Editing a minibinder against a UspA domain-containing protein

The starting design was an 82-residue minibinder that laid one strand alongside a strand of its target, a UspA domain-containing protein from Paenibacillaceae. All structures and binding outcomes here were predicted from modelled complexes, not measured.

Target sequence: MENKEKFMVCVYYGPNGERLIRRGGELAKLFRCPLFVLSVIPVQEDALDTEQKQMMAAWKLKCKEWGATFIVKSNENRKASEIIAETANHLQITQLIIGQSGQTRWQEITHGSFVNELLNRIEETDLHIVAV

Starting binder sequence: MRRLARYVDADAVYDVPLRPGYLPIVIIDYDPATGRRRVHIVPVRDTPAGRRFLRRYVRRLRRRRGPGRRVRVIPVTAADAR

Predicted complex (target, then binder):
Amino acid sequence: MENKEKFMVCVYYGPNGERLIRRGGELAKLFRCPLFVLSVIPVQEDALDTEQKQMMAAWKLKCKEWGATFIVKSNENRKASEIIAETANHLQITQLIIGQSGQTRWQEITHGSFVNELLNRIEETDLHIVAV
Amino acid sequence: MRRLARYVDADAVYDVPLRPGYLPIVIIDYDPATGRRRVHIVPVRDTPAGRRFLRRYVRRLRRRRGPGRRVRVIPVTAADAR
């Protein structure tokens, strides 16, 4: 069977990034399809502080473990949702995966707004939310 | 117009996208041996292709089953949205 799926997981700083990558990896393995992991950061990668760089390195190792392609993009003055949608369209992602937990302090209002922004910007891409 | 419904499972609250042309689906994968519950919010297209994707998703989760493991598929209705 040719698998037409391409999965992309979006990770943000916080305690759940590695867990979300693992959940995405498990799903991509079930579908035998490519997995991409996107991290959108407000600055260039070399300008991250020590803790952020360590977290990024841990995500890169987790991606290697699951055979996922890790992508870092800087949004600077653009919304993260815009960068995510452009990346999904460019890579022809079919399933976009984001996490949700009580530990994700994107603010409850900000989280709902972020999901709505994504929904407004994606057309052909399905949106999954995975509890982490 | 509401773009997100809320799904309550135990004391956890999840956002469920209410997207035109999609079925808002929650999947709960429970392993009683470990007590682990994994919640997936998987809106699927209300088309034969989307329903095929959902069937494939559920089938593959169930194939990993150990004894007593349960995979529940819950369509979220307008009455469940809060």

The binder's Val39 and Ile41 made backbone hydrogen bonds with the target's Ala131 and Ile129. On one side of this pairing, the binder's helix rested on the target's Leu27, Leu30 and Phe31. On the other, binder residues 4, 17 and 19 lay along the target's surface from Gly112 to Ile122. Each mutant was compared with its parent, the best design up to that point, and edit positions always refer to the binder.

The first mutant changed arginine 64 to methionine, an edit predicted to be neutral, so the parent stayed. Both side chains packed against the target's Leu30 from the binder's helix. Arginine has a hydrocarbon stem beneath its charged tip, and methionine could presumably supply the same nonpolar contact.

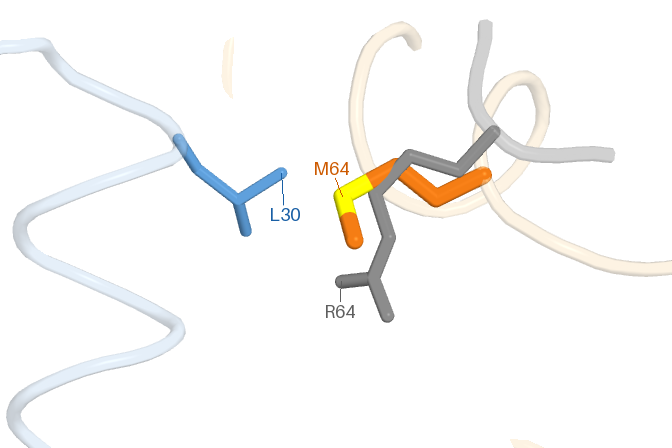
Arginine 64 to methionine beside the target's Leu30, with the old side chain gray, the new one orange and the target blue. Only one of the repeated predictions is pictured each time, with dashes for its possible hydrogen bonds; only those that persist from model to model count as bonds in the text.

Changing tyrosine 14 to arginine gave a poorer predicted binder, which was set aside. The tyrosine, on a binder strand, had rested against the target's Ala131, whereas the arginine found no lasting partner. The pose shifted, and the binder's Asp15 traded a backbone hydrogen bond to the target's Gln100 for bonds to Ser101. A flexible, charged chain may have seated this edge less well than a ring.

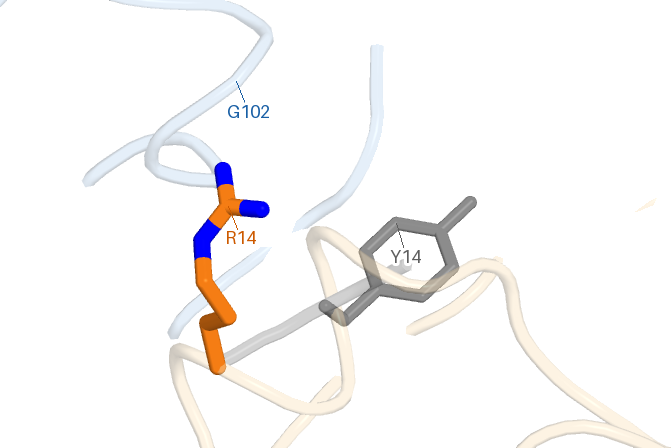
Tyrosine 14 to arginine near the target's Gly102, with the old binder laid onto the new pose.

The mutant with arginine 19 to tyrosine was predicted to bind more weakly and was dropped. From its loop, the arginine had hydrogen-bonded to the target's backbone at Ile122 and Thr125. Tyrosine kept the packing on the target's Leu119 but turned to Asn116 and Asn120, while the binder's Tyr22 lost the target's Asp126. The new contacts apparently did not repay those given up.

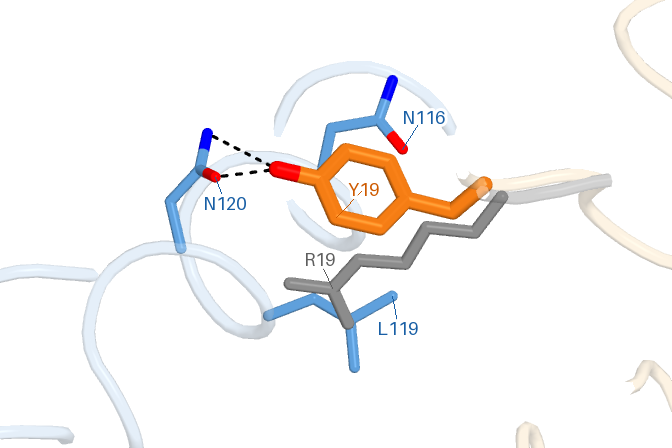
Arginine 19 to tyrosine by the target's Asn116, Leu119 and Asn120, with the old binder laid onto the new pose.

Arginine 45 to glutamate was predicted to be strongly deleterious and was not kept. At the end of the pairing strand, the arginine had formed salt bridges with the target's Glu124 and Asp126. The mutant could not be placed with confidence, but repulsion is a likely cause, since the edit would bring a negative charge to an acidic patch.

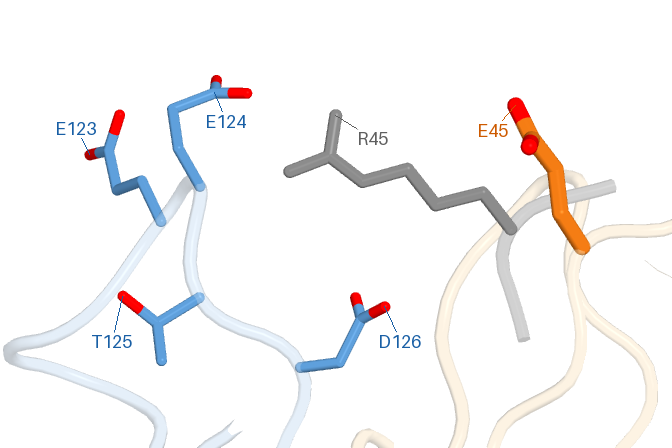
Arginine 45 to glutamate with the target's Glu123, Glu124, Thr125 and Asp126.

With tyrosine 57 to arginine, the modelled interface deteriorated sharply, and the parent was retained. The tyrosine had reached from the helix to the target's Leu27, Phe31 and His128. No reliable pose emerged for the mutant; a charged side chain was probably a poor substitute for a broad ring on this largely nonpolar surface.

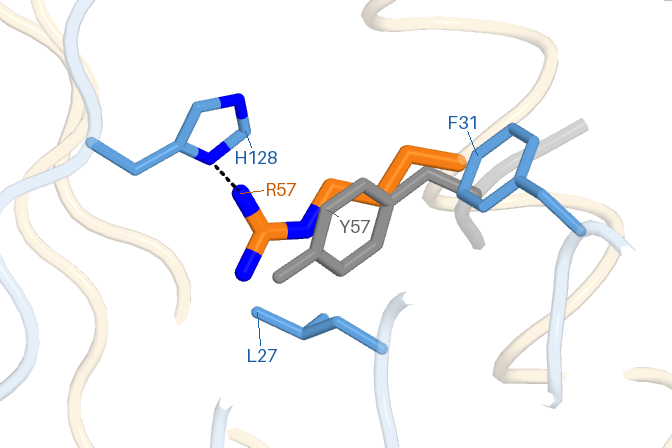
Tyrosine 57 to arginine among the target's Leu27, Phe31 and His128.

Leucine 4 to asparagine left predicted binding about the same and was not adopted. The leucine, on the first strand, had packed against the target's Gly112 and Val115, while asparagine only grazed Gly112. The binder's Val13 gained a backbone pairing with the target's Gln103, so the lost packing was either minor or offset.

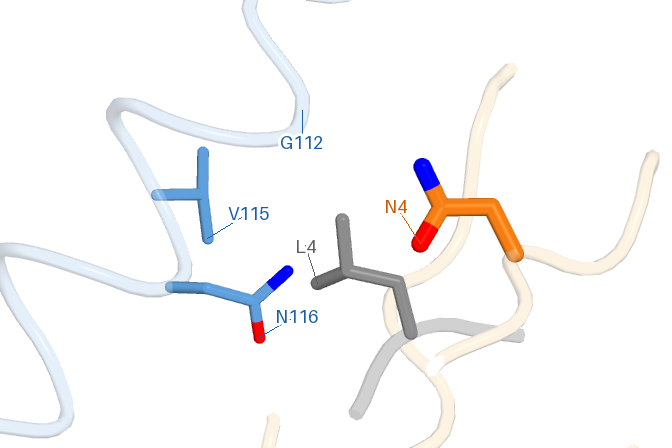
Leucine 4 to asparagine near the target's Gly112, Val115 and Asn116.

The next mutant combined tyrosine 14 to phenylalanine, proline 17 to glycine and isoleucine 41 to leucine. It was far less likely to bind, by the model, and was discarded. No dependable pose was found. In the parent, Pro17 had packed on the target's Leu119 and Ile129, Ile41 on Ile129, and Tyr14 on Ala131. Glycine removes a rigid ring and leucine favors strands less than isoleucine, but no single edit could be blamed.

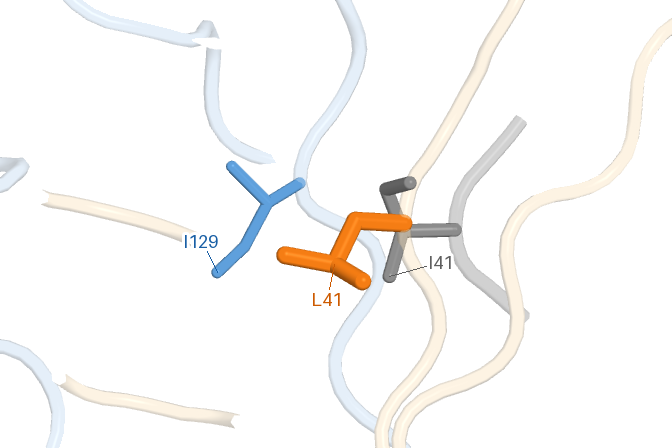
Isoleucine 41 to leucine beside the target's Ile129.

Proline 43 to asparagine was predicted to be beneficial, and this mutant became the parent. Proline had only brushed the target's Leu127, whereas asparagine formed a backbone-to-backbone hydrogen bond with it. Proline has no amide hydrogen to donate, so replacing it probably allowed the strand pairing to extend. The binder's Phe53 also gained packing on the target's Phe7.

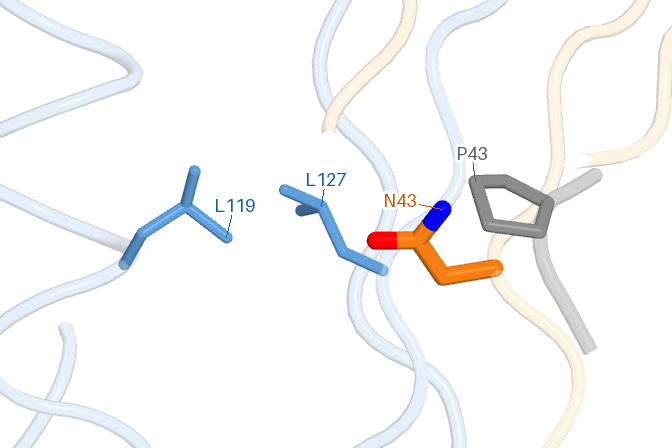
Proline 43 to asparagine with the target's Leu119 and Leu127.

Arginine 19 to histidine produced a better predicted binder and was carried forward. Histidine gave up the hydrogen bond to the backbone of the target's Thr125, bonded to Asn116 and Asn120, and still packed on Leu119. The pose shifted, bringing the binder's Tyr22 and Asn43 against that leucine too. Tyrosine had made similar contacts with the opposite outcome, so contacts alone do not explain this; the smaller ring or the new parent may have mattered.

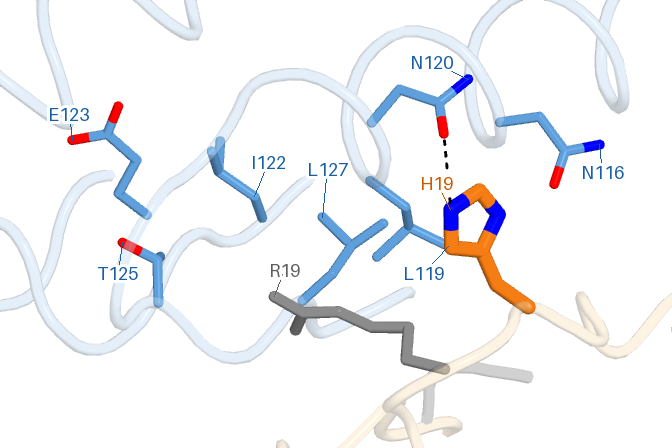
Arginine 19 to histidine with target residues including Asn116, Leu119, Asn120 and Thr125.

Predicted binding hardly moved with arginine 2 to leucine, and the edit was left behind. The arginine, near the start of the chain, had no consistent partner. Leucine packed on the target's Gly112, while the binder's His19 lost its packing on the target's Asn116, an exchange that seemed to bring no net gain.

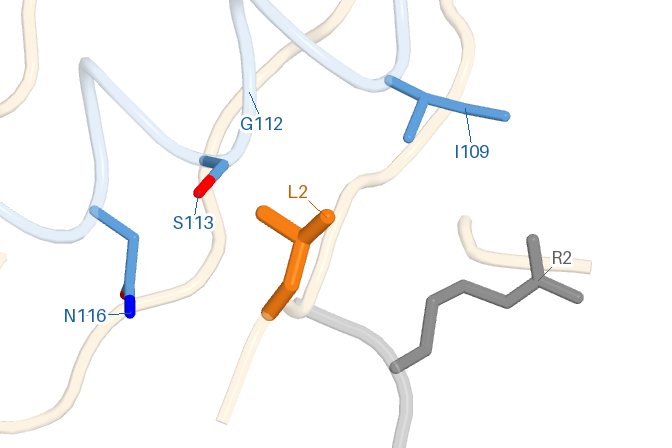
Arginine 2 to leucine near the target's Ile109, Gly112, Ser113 and Asn116, with the old binder laid onto the new pose.

Three helix edits came together in arginine 52 to tyrosine, tyrosine 57 to arginine and arginine 60 to glycine. The mutant was predicted to bind much more weakly and was rejected. Position 52 held no steady contact in either form. Arg57 did reach the target's Leu27, Phe31 and His128, but Gly60 lost nearly all of its predecessor's packing on Leu30 and Phe31. The result agreed with that of Arg57 alone, though glycine, which tends to destabilize helices, may have contributed.

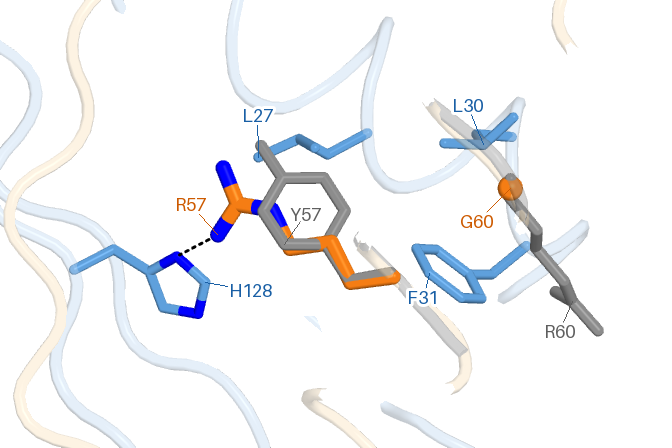
Tyrosine 57 to arginine and arginine 60 to glycine facing the target's Leu27, Leu30, Phe31 and His128.

Arginine 82 to glutamine was neutral in the prediction, leaving the parent in place. Neither side chain engaged the target from the binder's tail, which likely explains why removing the charge mattered so little.

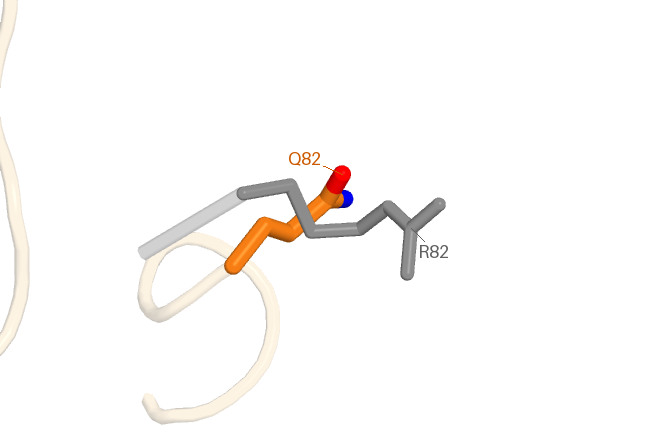
Arginine 82 to glutamine, with no target residue near enough to draw.

A mutant carrying arginine 6 to histidine, tyrosine 14 to phenylalanine and asparagine 43 to serine was about as likely to bind as its parent, by the model, and did not replace it. Position 6 stayed out of steady contact, and Phe14 packed on the target's Gln100 and Ala131. Ser43 lost the packing on the target's Leu119 but kept the backbone bond to Leu127, supporting the idea that this position worked mainly through its backbone.

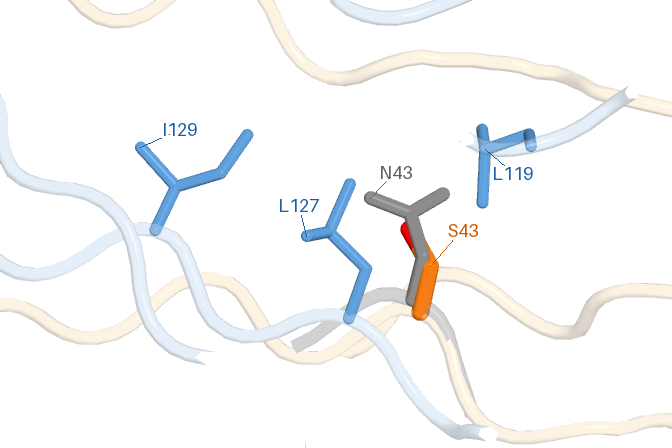
Asparagine 43 to serine near the target's Leu119, Leu127 and Ile129.

Arginine 6 to proline, histidine 19 to proline and valine 44 to alanine together made a much poorer predicted binder, which went no further. Pro19 packed on the target's Leu119 and Asn120 but could not make histidine's hydrogen bonds. The pose shifted, and the binder's Pro17 left the target's Val115 and Ile129. Positions 6 and 44 had little or no target contact before or after, though a proline at 6 could have disturbed the binder's own strand. The separate effects remained unresolved.

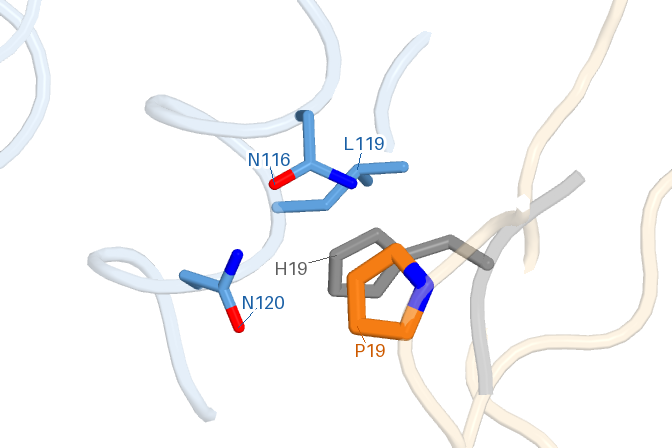
Histidine 19 to proline beside the target's Asn116, Leu119 and Asn120.

The modelled interface was about equally good with leucine 61 to tyrosine, so the parent stood. The larger side chain packed from the helix onto the target's Leu30, which leucine had scarcely reached. The binder's Tyr57 and Arg60 already covered that residue, perhaps leaving little to gain.

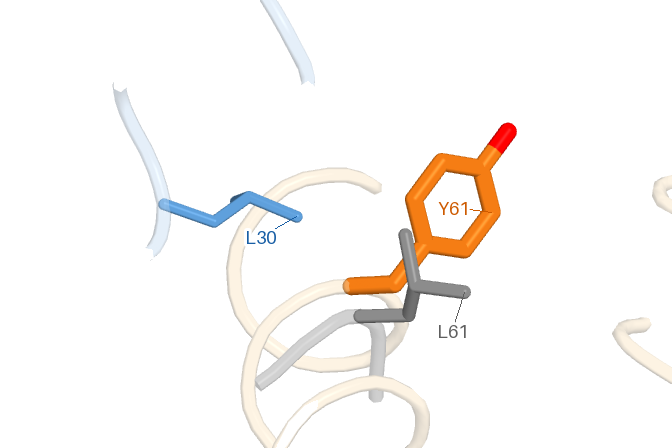
Leucine 61 to tyrosine next to the target's Leu30.

The mutant with alanine 12 to arginine, glycine 21 to arginine and histidine 40 to valine was predicted to bind more tightly, and all three edits passed into the new parent. Arg12 found no regular partner. Arg21 reached from its loop to hydrogen-bond with the target's backbone at Leu119 and Asn120, where glycine had offered no side chain. Val40 kept histidine's packing on the target's Val130 but gave up Leu27 and His128. The new bonds and valine's preference for strands are both plausible contributors, but neither was tested alone.

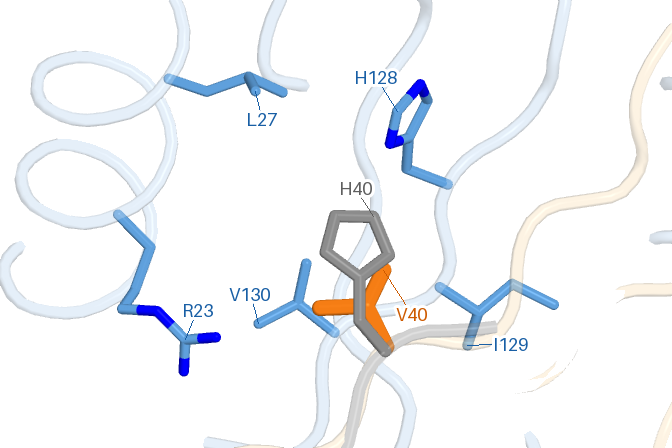
Histidine 40 to valine among the target's Arg23, Leu27, His128, Ile129 and Val130.

Valine 42 to leucine made no appreciable difference to predicted binding and was not retained. Both residues packed from the pairing strand onto the target's His128, suggesting that either nonpolar shape would serve, although the binder's Tyr57 lost its own contact with that histidine.

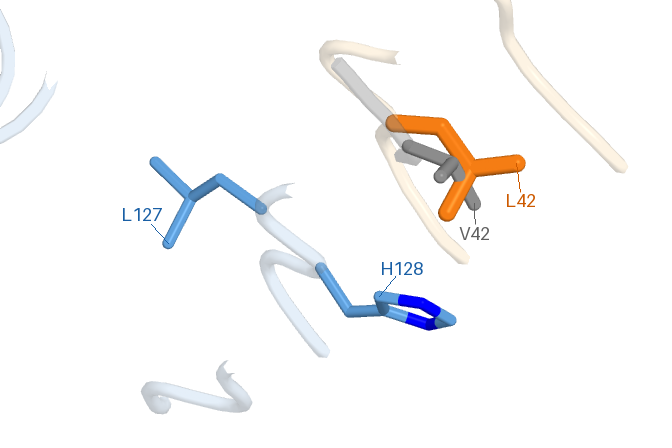
Valine 42 to leucine beside the target's Leu127 and His128.

Arginine 45 to histidine was predicted to be deleterious, and the parent was kept. Histidine still packed on the target's Glu124 and Thr125 and hydrogen-bonded to Asp126, but the salt bridges to Glu124 and Asp126 disappeared. Histidine is shorter and mostly uncharged at neutral pH. Taken with the larger loss for glutamate, this suggested that the site favored a positive charge.

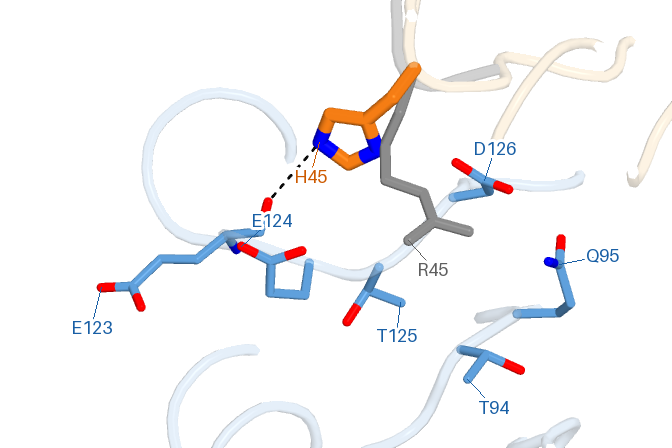
Arginine 45 to histidine with target residues including Glu123, Glu124, Thr125 and Asp126.

The best design overall carried alanine 12 to arginine, arginine 19 to histidine, glycine 21 to arginine, histidine 40 to valine and proline 43 to asparagine. It was a far better predicted binder than the start, and its interface was modelled with confidence.

Final binder sequence: MRRLARYVDADRVYDVPLHPRYLPIVIIDYDPATGRRRVVIVNVRDTPAGRRFLRRYVRRLRRRRGPGRRVRVIPVTAADAR

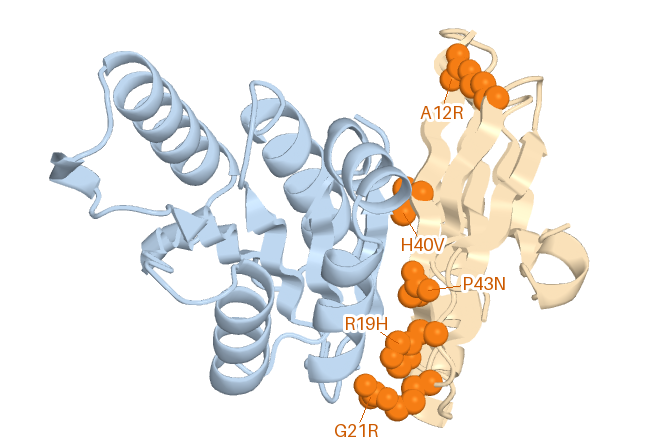
The whole final complex, with the target pale blue, the binder pale orange and the side chains that differ from the start as orange spheres.

Against this target, the predictions favor a strand that pairs through binder positions 39, 41 and 43 with the target's Ala131, Ile129 and Leu127. Position 43 needs a free backbone amide, which asparagine and serine both provide, and valine or leucine suits position 42. Position 45 is best left as arginine, facing the target's Glu124 and Asp126. On the helix, the predictions favor aromatic Tyr57 against the target's Leu27, Leu30 and Phe31, with Phe53 and Arg60 alongside in the best design. Around the target's Leu119 and Asn120, they favor a compact hydrogen-bonding histidine at binder position 19, with Arg21 and Val40 supported only as part of a combination.

The predictions argue against proline at binder position 43, glutamate or histidine at 45, arginine at 14 or 57, and tyrosine at 19. Glycine at 17 or 60 and proline at 6 or 19 also deserve caution, though they appeared only alongside other edits. The substitutions tried at positions 2, 4, 61, 64 and 82 changed little, so extra packing at the margins should not be expected to strengthen binding by itself.